Biochemist: The target is the OAA-family lectin sugar binding domain-containing protein from Cytophagales, and the binder is an 89-residue minibinder.
Target sequence: MRKVTRYTSSQSAQQVFLNQVQGKIYQIEKQLSDGQWVSYGQLIFQANEVTFNSEELSHISYNAQTQMLHMDFGWVSYEGSCCLHFFNQQQVFSGNYKKTGEGITQIRGKVC
Starting binder, our first template: MVKEVEKLLKKMEATVAAGAEEKERREVLKLGKQIYDVLEENGNKYKYDVAKVVKKAFKGFDNNEDDKKVLERAAKDMKKVVKKVKADN

The two are predicted to dock like this:
């Protein structure tokens, strides 16, 4: 008997969000102190991995009420987190990251 | 320990030789973490040197340095760390 995979009404809001962004690649820009926006690599959702400018992120937490995705940079020597608001049918995001020893950096992204 | 670290270093060198696209960047950083984890599991003090190599590579990406140069430097620096690990066995 072949197994049919389907979503159910009990599926968490986080899983719904992750299904919506699965396989997408976003170009990231970061804002410099003078207000100029520059390229900052890619945000990639593929399989069960999320990478942010080539760094794998962890502790994924999505808040459906605020539509904010929170993720941690998990590498021993370079820690911090990012907080991203996805909108326009998950085609764009805006938010920030904070890495240990650095100030808060504003970022935005657009699906490729 | 040493054989595992050498195997991971060889994979890193091969990855850098293959290119400098997003997939090579990710693979080099992943391999760096794997080397760190092996050293940490064995209580090896050179895990801190590995972390320094990876942090420098991240800094290069953050500063929009040439990706190929950043990756080549990371592999070269990692090779130096592995030599220290071998010498201290």
């Amino acid at each position: 008997m072949r197994k049919v995979t389907r979503y159910t009404s009990s599926q968490s809001a986080q899983q719904v969000f992750l299904n919506q962004v699965q396989g997408k690649i976003y170009q990231i820009e970061k804002q410099l102190s003078d207000g100029q926006w520059v390229s900052y690599g890619q945000l990639i959702f593929q399989a069960n991995e999320v990478t942010f400018n080539s760094e794998e992120l962890s502790h994924i937490s999505y808040n459906a009420q605020t539509q904010m995705l929170h993720m941690d940079f998990g590498w021993v020597s370079y820690e911090g987190s990012c907080c991203l608001h996805f909108f326009n049918q998950q085609q764009v995001f805006s938010g920030n990251y904070k890495k240990t020893g650095e100030g808060i950096t504003q970022i935005r992204g657009k699906v490729c | 320990m040493v054989k595992e670290v050498e195997k991971l270093l060889k994979k890193m060198e091969a990855t850098v030789a293959a290119g400098a696209e997003e997939k090579e960047r990710r693979e080099v950083l992943k391999l760096g973490k794997q080397i760190y984890d092996v050293l940490e599991e064995n209580g090896n003090k050179y895990k801190y040197d590995v972390a320094k190599v990876v942090k420098k590579a991240f800094k290069g990406f953050d500063n929009n340095e040439d990706d190929k140069k950043v990756l080549e430097r990371a592999a070269k620096d990692m090779k130096k760390v592995v030599k220290k690990v071998k010498a201290d066995n």
Every interface here is a computer model and every verdict on binding is a score computed from such models; nothing is measured. Could changing arginine 26 to isoleucine, phenylalanine 58 to glutamine and aspartate 62 to glycine, all together, give the binder a tighter hold on the target?

Structural biologist: Yes, a tighter hold is predicted, so this triple mutant becomes the template. On helix 2, Ile26 packs against target Thr51 and Ser54, just as Arg26 did. On helix 3, Gln58 still packs on target Glu55. Asp62 gives up a hydrogen bond to target Tyr40 and a salt bridge with target Lys99, and Gly62 makes only marginal contact. Elsewhere, binder Lys55 gains a salt bridge with target Glu79, which may help offset that loss. The three mutations can't be ranked individually.

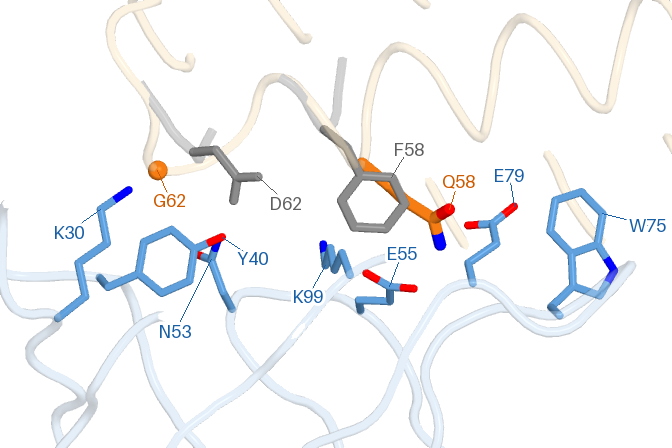
Aspartate 62 to glycine and phenylalanine 58 to glutamine, near target Tyr40, Lys99 and Glu55; the old side chains are gray, the new ones orange and the target's residues blue. In every panel, a dashed line is a polar contact in that particular model; the text goes by what most predictions agree on, which may be fewer bonds.

Biochemist: Next, aspartate 37 to serine on helix 2, glutamine 58 to isoleucine on helix 3, and asparagine 64 to leucine in the loop after it. Is this mutant worse at binding than the template?

Structural biologist: No, it's predicted to be better, and by a large margin; it is the new template. Residue 37 has no steady target contact before or after. Ile58 keeps the packing on target Glu55. The visible change is at 64: Asn64 has no steady contact, whereas Leu64 packs on target Lys30 and Tyr40. A greasy side chain plausibly suits the tyrosine ring and the carbon chain of the lysine, though the mutations arrive together and the credit stays shared.

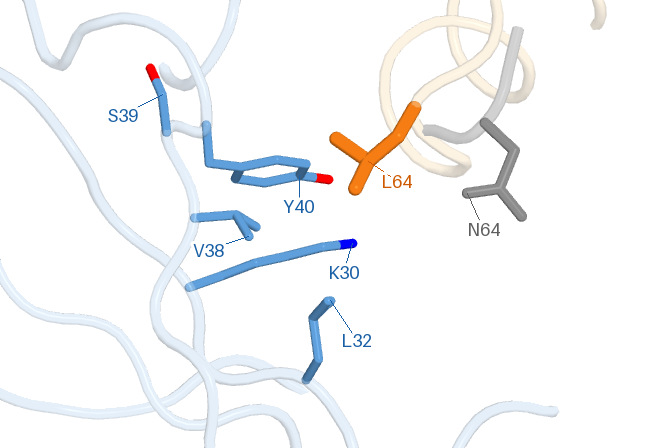
Asparagine 64 to leucine, with target Lys30 and Tyr40 among the residues drawn.

Biochemist: Take glutamate 22 to glutamine, isoleucine 26 to glutamine and lysine 55 to leucine. Is that expected to be affinity-enhancing or affinity-reducing?

Structural biologist: Expected to be strongly reducing, so the template stays. In it, the Glu22 side chain hydrogen-bonds to Ser54 and to the backbone of Gln42 and Ser54 on the target. Ile26 packs on target Thr51 and Ser54, and Lys55 on target Val76. The model finds no arrangement of the mutant it trusts, so there are no new contacts to read. Two charges and one greasy contact go at once, which probably hurts, but the shares can't be separated.

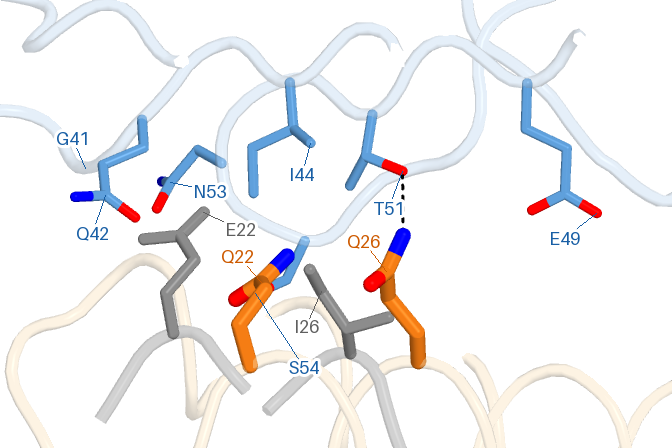
Glutamate 22 to glutamine and isoleucine 26 to glutamine, near target Gln42, Thr51 and Ser54.

Biochemist: A single mutation now: alanine 51 to serine, on helix 3. Is the mutant going to bind the target worse?

Structural biologist: Yes, much worse by prediction, and the template is unchanged. Ala51 packs on target Trp75. Serine is nearly as small but brings a polar hydroxyl, perhaps unwelcome against that aromatic surface. So large a drop from so small a change isn't fully explained by one contact, and the mutant's own pose is too uncertain to help.

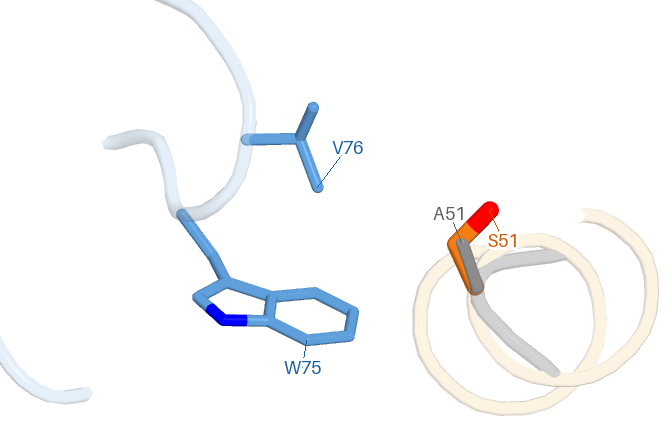
Alanine 51 to serine, laid onto the earlier design's pose, with target Trp75 and Val76.

Biochemist: What verdict would you give arginine 25 to lysine, valine 54 to alanine and phenylalanine 61 to leucine for binding the target?

Structural biologist: Unfavourable; predicted binding goes down sharply, and the template holds. On helix 2, Arg25 hydrogen-bonds to target Ser54. On helix 3, Val54 packs on target Trp75, while Phe61 reaches target Asn53 through its backbone, a bond that leucine could in principle also make. Alanine offers Trp75 less surface than valine, which may contribute. With no reliable pose for the mutant, blame can't be assigned.

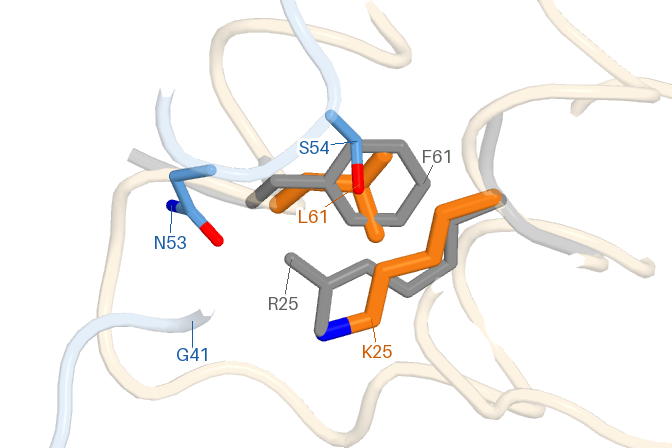
Arginine 25 to lysine and phenylalanine 61 to leucine, laid onto the earlier design's pose, with target Asn53 and Ser54.

Biochemist: Then arginine 25 to threonine by itself. Following that mutation, how does the binder compare with the template in its binding to the target?

Structural biologist: It is predicted to bind far worse, so the template stays. This one isolates the position. Arg25 hydrogen-bonds to target Ser54; threonine is shorter and uncharged, and probably can't reach as Arg25 does. The modelled complex is no longer well defined, so that remains an inference.

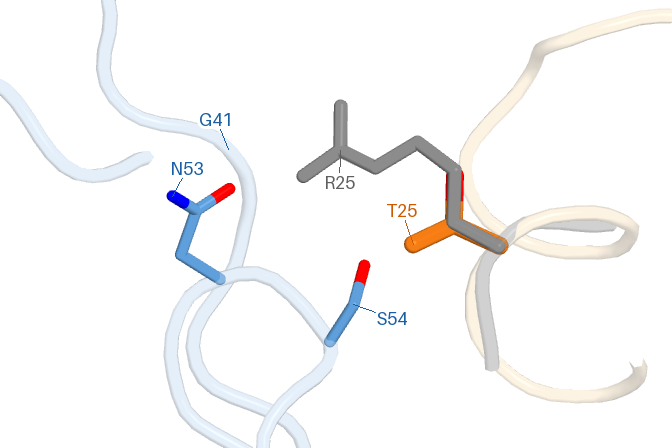
Arginine 25 to threonine, laid onto the earlier design's pose, with target Asn53 and Ser54.

Biochemist: Could isoleucine 26 to phenylalanine, lysine 33 to leucine and isoleucine 58 to valine give the binder a tighter hold?

Structural biologist: No, a much looser hold is predicted, and the template is kept. Ile26 packs on target Thr51 and Ser54, Lys33 on target Trp75, and Ile58 on target Glu55. Phenylalanine is bulkier than isoleucine and may not fit beside Thr51 and Ser54. That is only one candidate among three, since the model gives no dependable interface for this mutant.

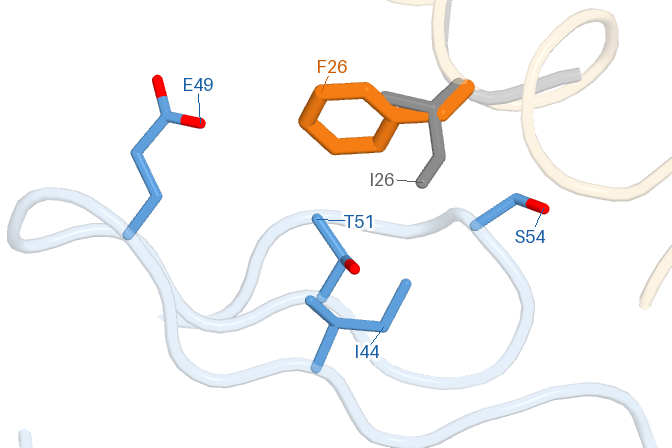
Isoleucine 26 to phenylalanine, laid onto the earlier design's pose, with target Thr51 and Ser54 among the residues drawn.

Biochemist: Three on helix 2: glutamate 22 to serine, arginine 25 to lysine and leucine 29 to tryptophan. Is this mutant worse at binding than the template?

Structural biologist: Yes, far worse by prediction; the template doesn't change. All three residues meet target Ser54: Glu22 and Arg25 by hydrogen bonds, Leu29 by packing. Serine is short and uncharged, so it likely can't replace Glu22's bonds, and tryptophan is much larger than leucine. Which matters most is unknown, as the predicted pose can't be relied on.

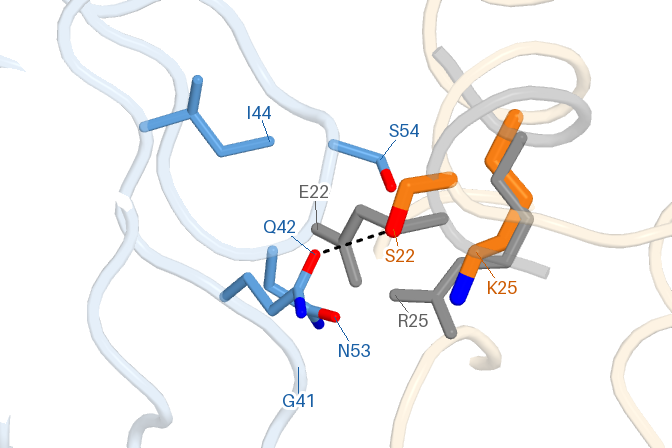
Glutamate 22 to serine and arginine 25 to lysine, with target Gln42, Asn53 and Ser54 among the residues drawn.

Biochemist: Consider isoleucine 26 to valine, valine 54 to glutamate and phenylalanine 61 to tyrosine. Affinity-enhancing or affinity-reducing?

Structural biologist: Expected to be reducing, and heavily, so the template remains. Val54 packs on target Trp75, and putting a charged glutamate against that ring is the most suspicious of the three changes. Valine at 26 is a mild trim, and tyrosine at 61 adds a hydroxyl to a residue whose listed contact is a backbone hydrogen bond to target Asn53. No trustworthy pose emerges to settle it.

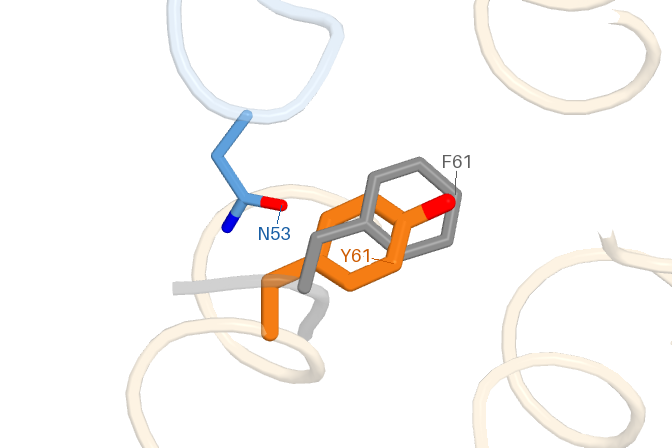
Phenylalanine 61 to tyrosine, laid onto the earlier design's pose, with target Asn53.

Biochemist: Tyrosine 36 to glycine, alone, on helix 2. Is the mutant going to bind the target worse?

Structural biologist: Yes, much worse, the model says, and the template stands. Tyr36 packs its ring on target Trp75. Glycine has no side chain, so that aromatic contact must vanish; glycine also tends to loosen helices, which may add to the damage. The mutant's interface isn't predicted with confidence.

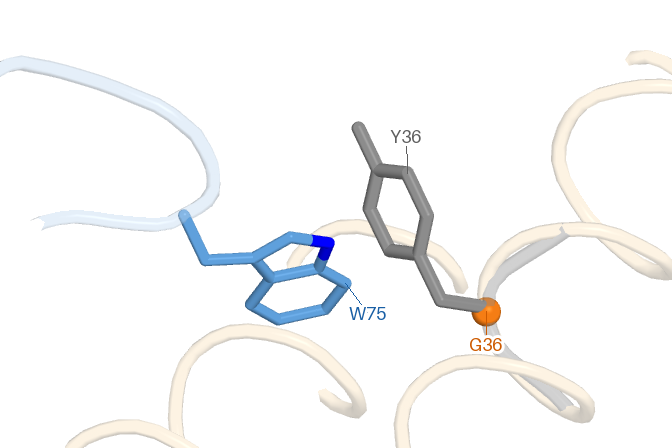
Tyrosine 36 to glycine, laid onto the earlier design's pose, with target Trp75.

Biochemist: What verdict would you give lysine 33 to glutamate, isoleucine 58 to leucine and leucine 64 to isoleucine?

Structural biologist: Unfavourable; predicted binding falls a long way, and the template is retained. Lys33 packs on target Trp75, and glutamate reverses its charge, the most drastic change here. The other two swap one greasy side chain for another of the same size, at positions touching target Glu55 and target Lys30 and Tyr40. Charge reversal is a reasonable suspect, not a proven one.

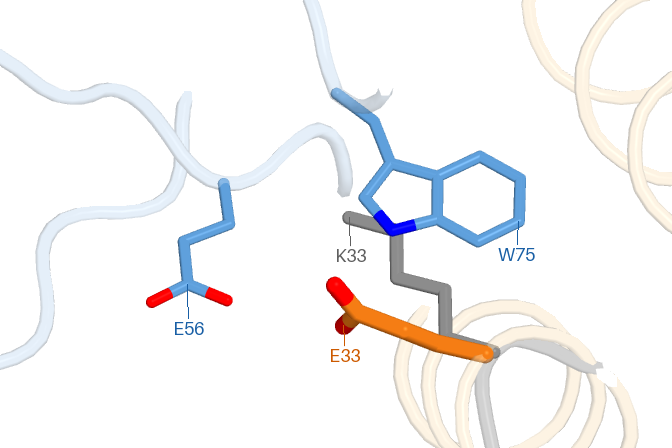
Lysine 33 to glutamate, laid onto the earlier design's pose, with target Glu56 and Trp75.

Biochemist: Following leucine 29 to isoleucine, lysine 33 to arginine and leucine 64 to phenylalanine, how does the binder compare with the template?

Structural biologist: It is predicted to bind far worse, and the template carries on. These are gentle changes on paper: Arg33 keeps the positive charge near target Trp75, and Ile29 stays greasy beside target Ser54. Phe64 is bulkier than the leucine that packs on target Lys30 and Tyr40. The contacts don't really explain a drop this big.

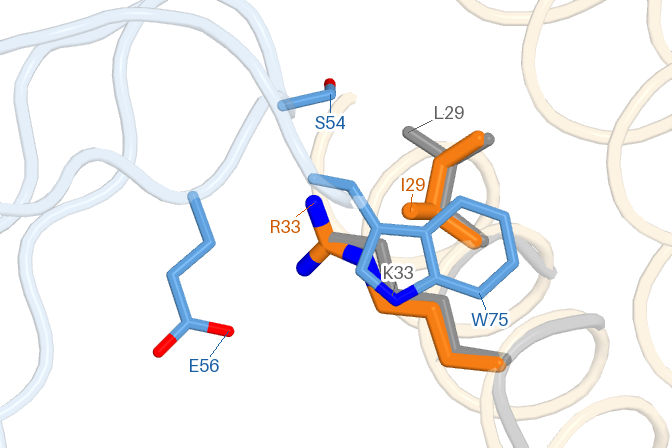
Lysine 33 to arginine and leucine 29 to isoleucine, laid onto the earlier design's pose, with target Trp75 and Ser54.

Biochemist: Could glutamate 22 to glutamine, lysine 33 to leucine and leucine 64 to glycine together tighten the hold?

Structural biologist: No, the predicted hold is much looser, and the template is untouched. Glycine removes the side chain that packs on target Lys30 and Tyr40, while glutamine and leucine each erase a charge, at the hydrogen bonds to target Gln42 and Ser54 and beside target Trp75. Any of these losses could matter; the group doesn't say which.

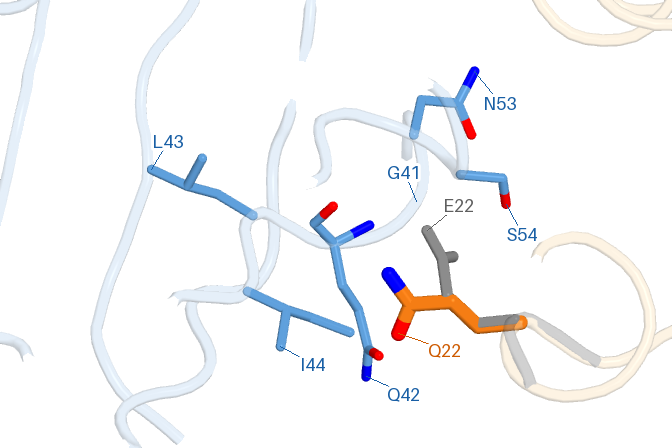
Glutamate 22 to glutamine, laid onto the earlier design's pose, with target Gln42 and Ser54 among the residues drawn.

Biochemist: Now glycine 62 to aspartate, alone, restoring the original residue on helix 3. Is this mutant worse at binding than the template?

Structural biologist: No, it's predicted to be better, and it becomes the template. Gly62 offers only backbone hydrogen bonds to target Lys30 and Tyr40. Asp62 keeps the backbone bond to Lys30, and its side chain adds a hydrogen bond to Tyr40 and a salt bridge with target Lys99. Opposite charges meeting is the likely reason. It also suggests that glycine wasn't what helped the first mutant, though the surroundings have changed since. Arg25 now bonds to the backbone of target Asn53 as well.

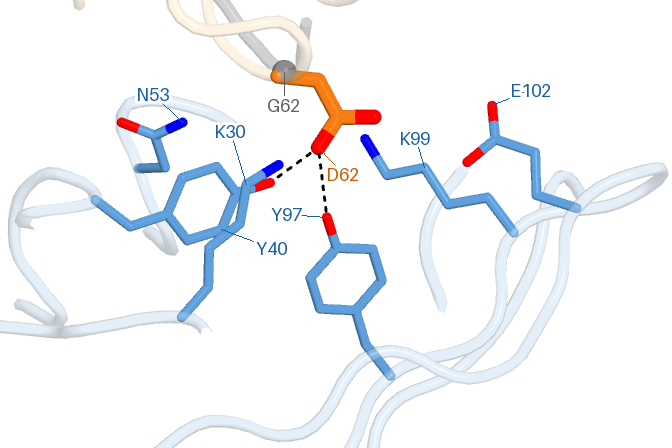
Glycine 62 to aspartate, with target Lys30, Tyr40 and Lys99 among the residues drawn.

Biochemist: Lysine 55 to methionine, alone, on helix 3: affinity-enhancing or affinity-reducing?

Structural biologist: Expected to be strongly reducing; the template stays. Lys55 packs on target Val76 and Glu79 and forms a salt bridge with Glu79. Met55 has only fleeting contact with target Trp75 and Glu79. Methionine is long but uncharged, so losing the charge pairing is the probable cause.

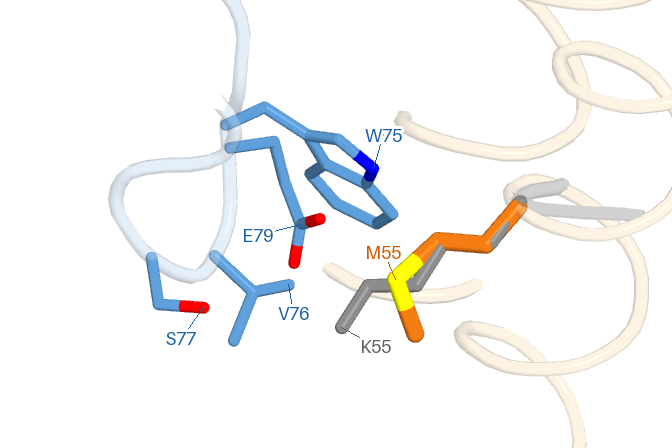
Lysine 55 to methionine, with target Trp75, Val76 and Glu79 among the residues drawn.

Biochemist: With arginine 25 to isoleucine, alanine 51 to glycine and valine 54 to isoleucine, is the mutant going to bind the target worse?

Structural biologist: Yes, far worse by prediction, so the template is kept. Arg25 hydrogen-bonds to target Asn53 and Ser54, and isoleucine's side chain can't form hydrogen bonds. Ala51 and Val54 both pack on target Trp75, where glycine gives less and isoleucine slightly more. The lost arginine is a fair suspect, but the pose is unreliable and the mutations are joined.

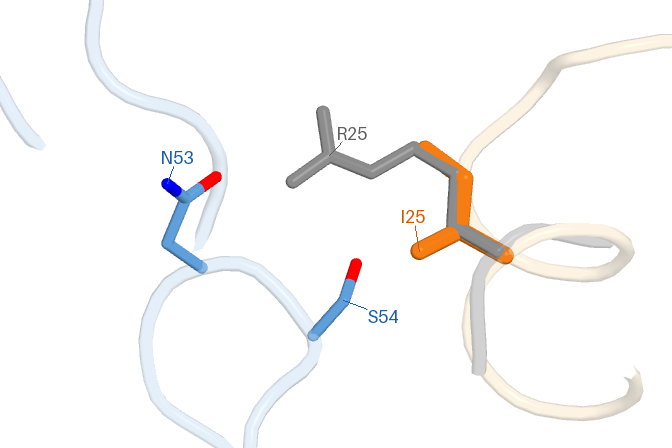
Arginine 25 to isoleucine, laid onto the earlier design's pose, with target Asn53 and Ser54.

Biochemist: And leucine 29 to isoleucine, lysine 30 to valine and lysine 55 to leucine: what verdict for binding?

Structural biologist: Unfavourable; predicted binding drops steeply, and the template survives. Lys30 hardly meets target Glu49, so it has little contact to lose. Leu29 packs on target Ser54, and Lys55 holds its salt bridge with target Glu79, which leucine can't form. That fits the methionine result, though here the change has company.

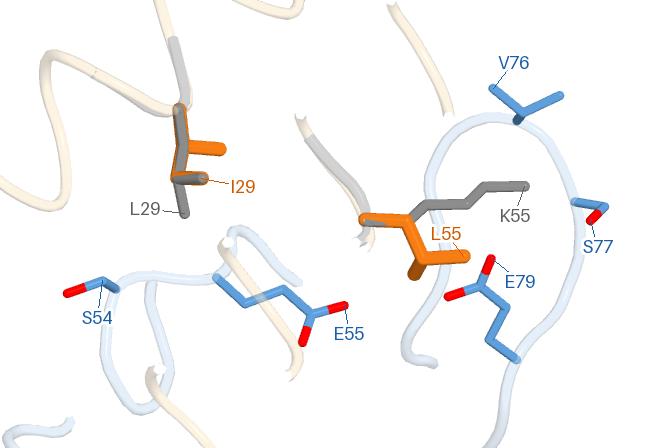
Lysine 55 to leucine and leucine 29 to isoleucine, laid onto the earlier design's pose, with target Ser54, Val76 and Glu79 among the residues drawn.

Biochemist: So which design finishes as the overall best?

Structural biologist: The glycine 62 to aspartate mutant, predicted to bind far better than the starting design. Relative to that start it carries Ile26, Ser37, Ile58 and Leu64.
Final binder: MVKEVEKLLKKMEATVAAGAEEKERIEVLKLGKQIYSVLEENGNKYKYDVAKVVKKAIKGFDNLEDDKKVLERAAKDMKKVVKKVKADN

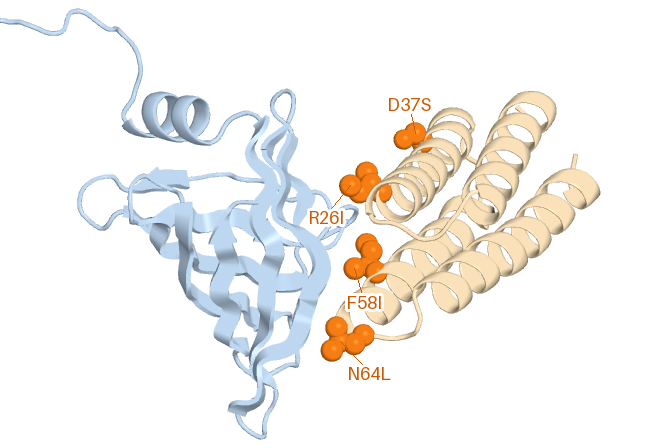
The whole final complex, target pale blue and binder pale orange, with the side chains that differ from the start as orange spheres.

Biochemist: What does this target want from a binder?

Structural biologist: The predictions favor charges placed opposite partners. Asp62 facing target Lys99 and Tyr40, and Lys55 facing target Glu79, are each backed by a mutation tested alone. Arg25 should stay too: threonine alone is predicted to cost a lot, and lysine and isoleucine fare badly in groups. Glu22 looks valuable for its bonds to target Gln42 and Ser54, but its replacements were only tried in company.

Around target Trp75, the predictions favor Tyr36 for its ring and a small, nonpolar Ala51, both supported by single mutations. Val54 and Lys33 pack there too, and every group that alters them does poorly, without proving either one essential. Greasy side chains appear to suit 26, 29, 58 and 64, near target Thr51, Ser54, Glu55, Lys30 and Tyr40; the preference for particular shapes there is unproven.

What to avoid, then, is neutralizing Lys55, shortening Arg25, stripping Tyr36 or adding polarity at Ala51. Putting a charge at 54 or reversing the one at 33 also looks risky, with the doubt that comes from grouped mutations.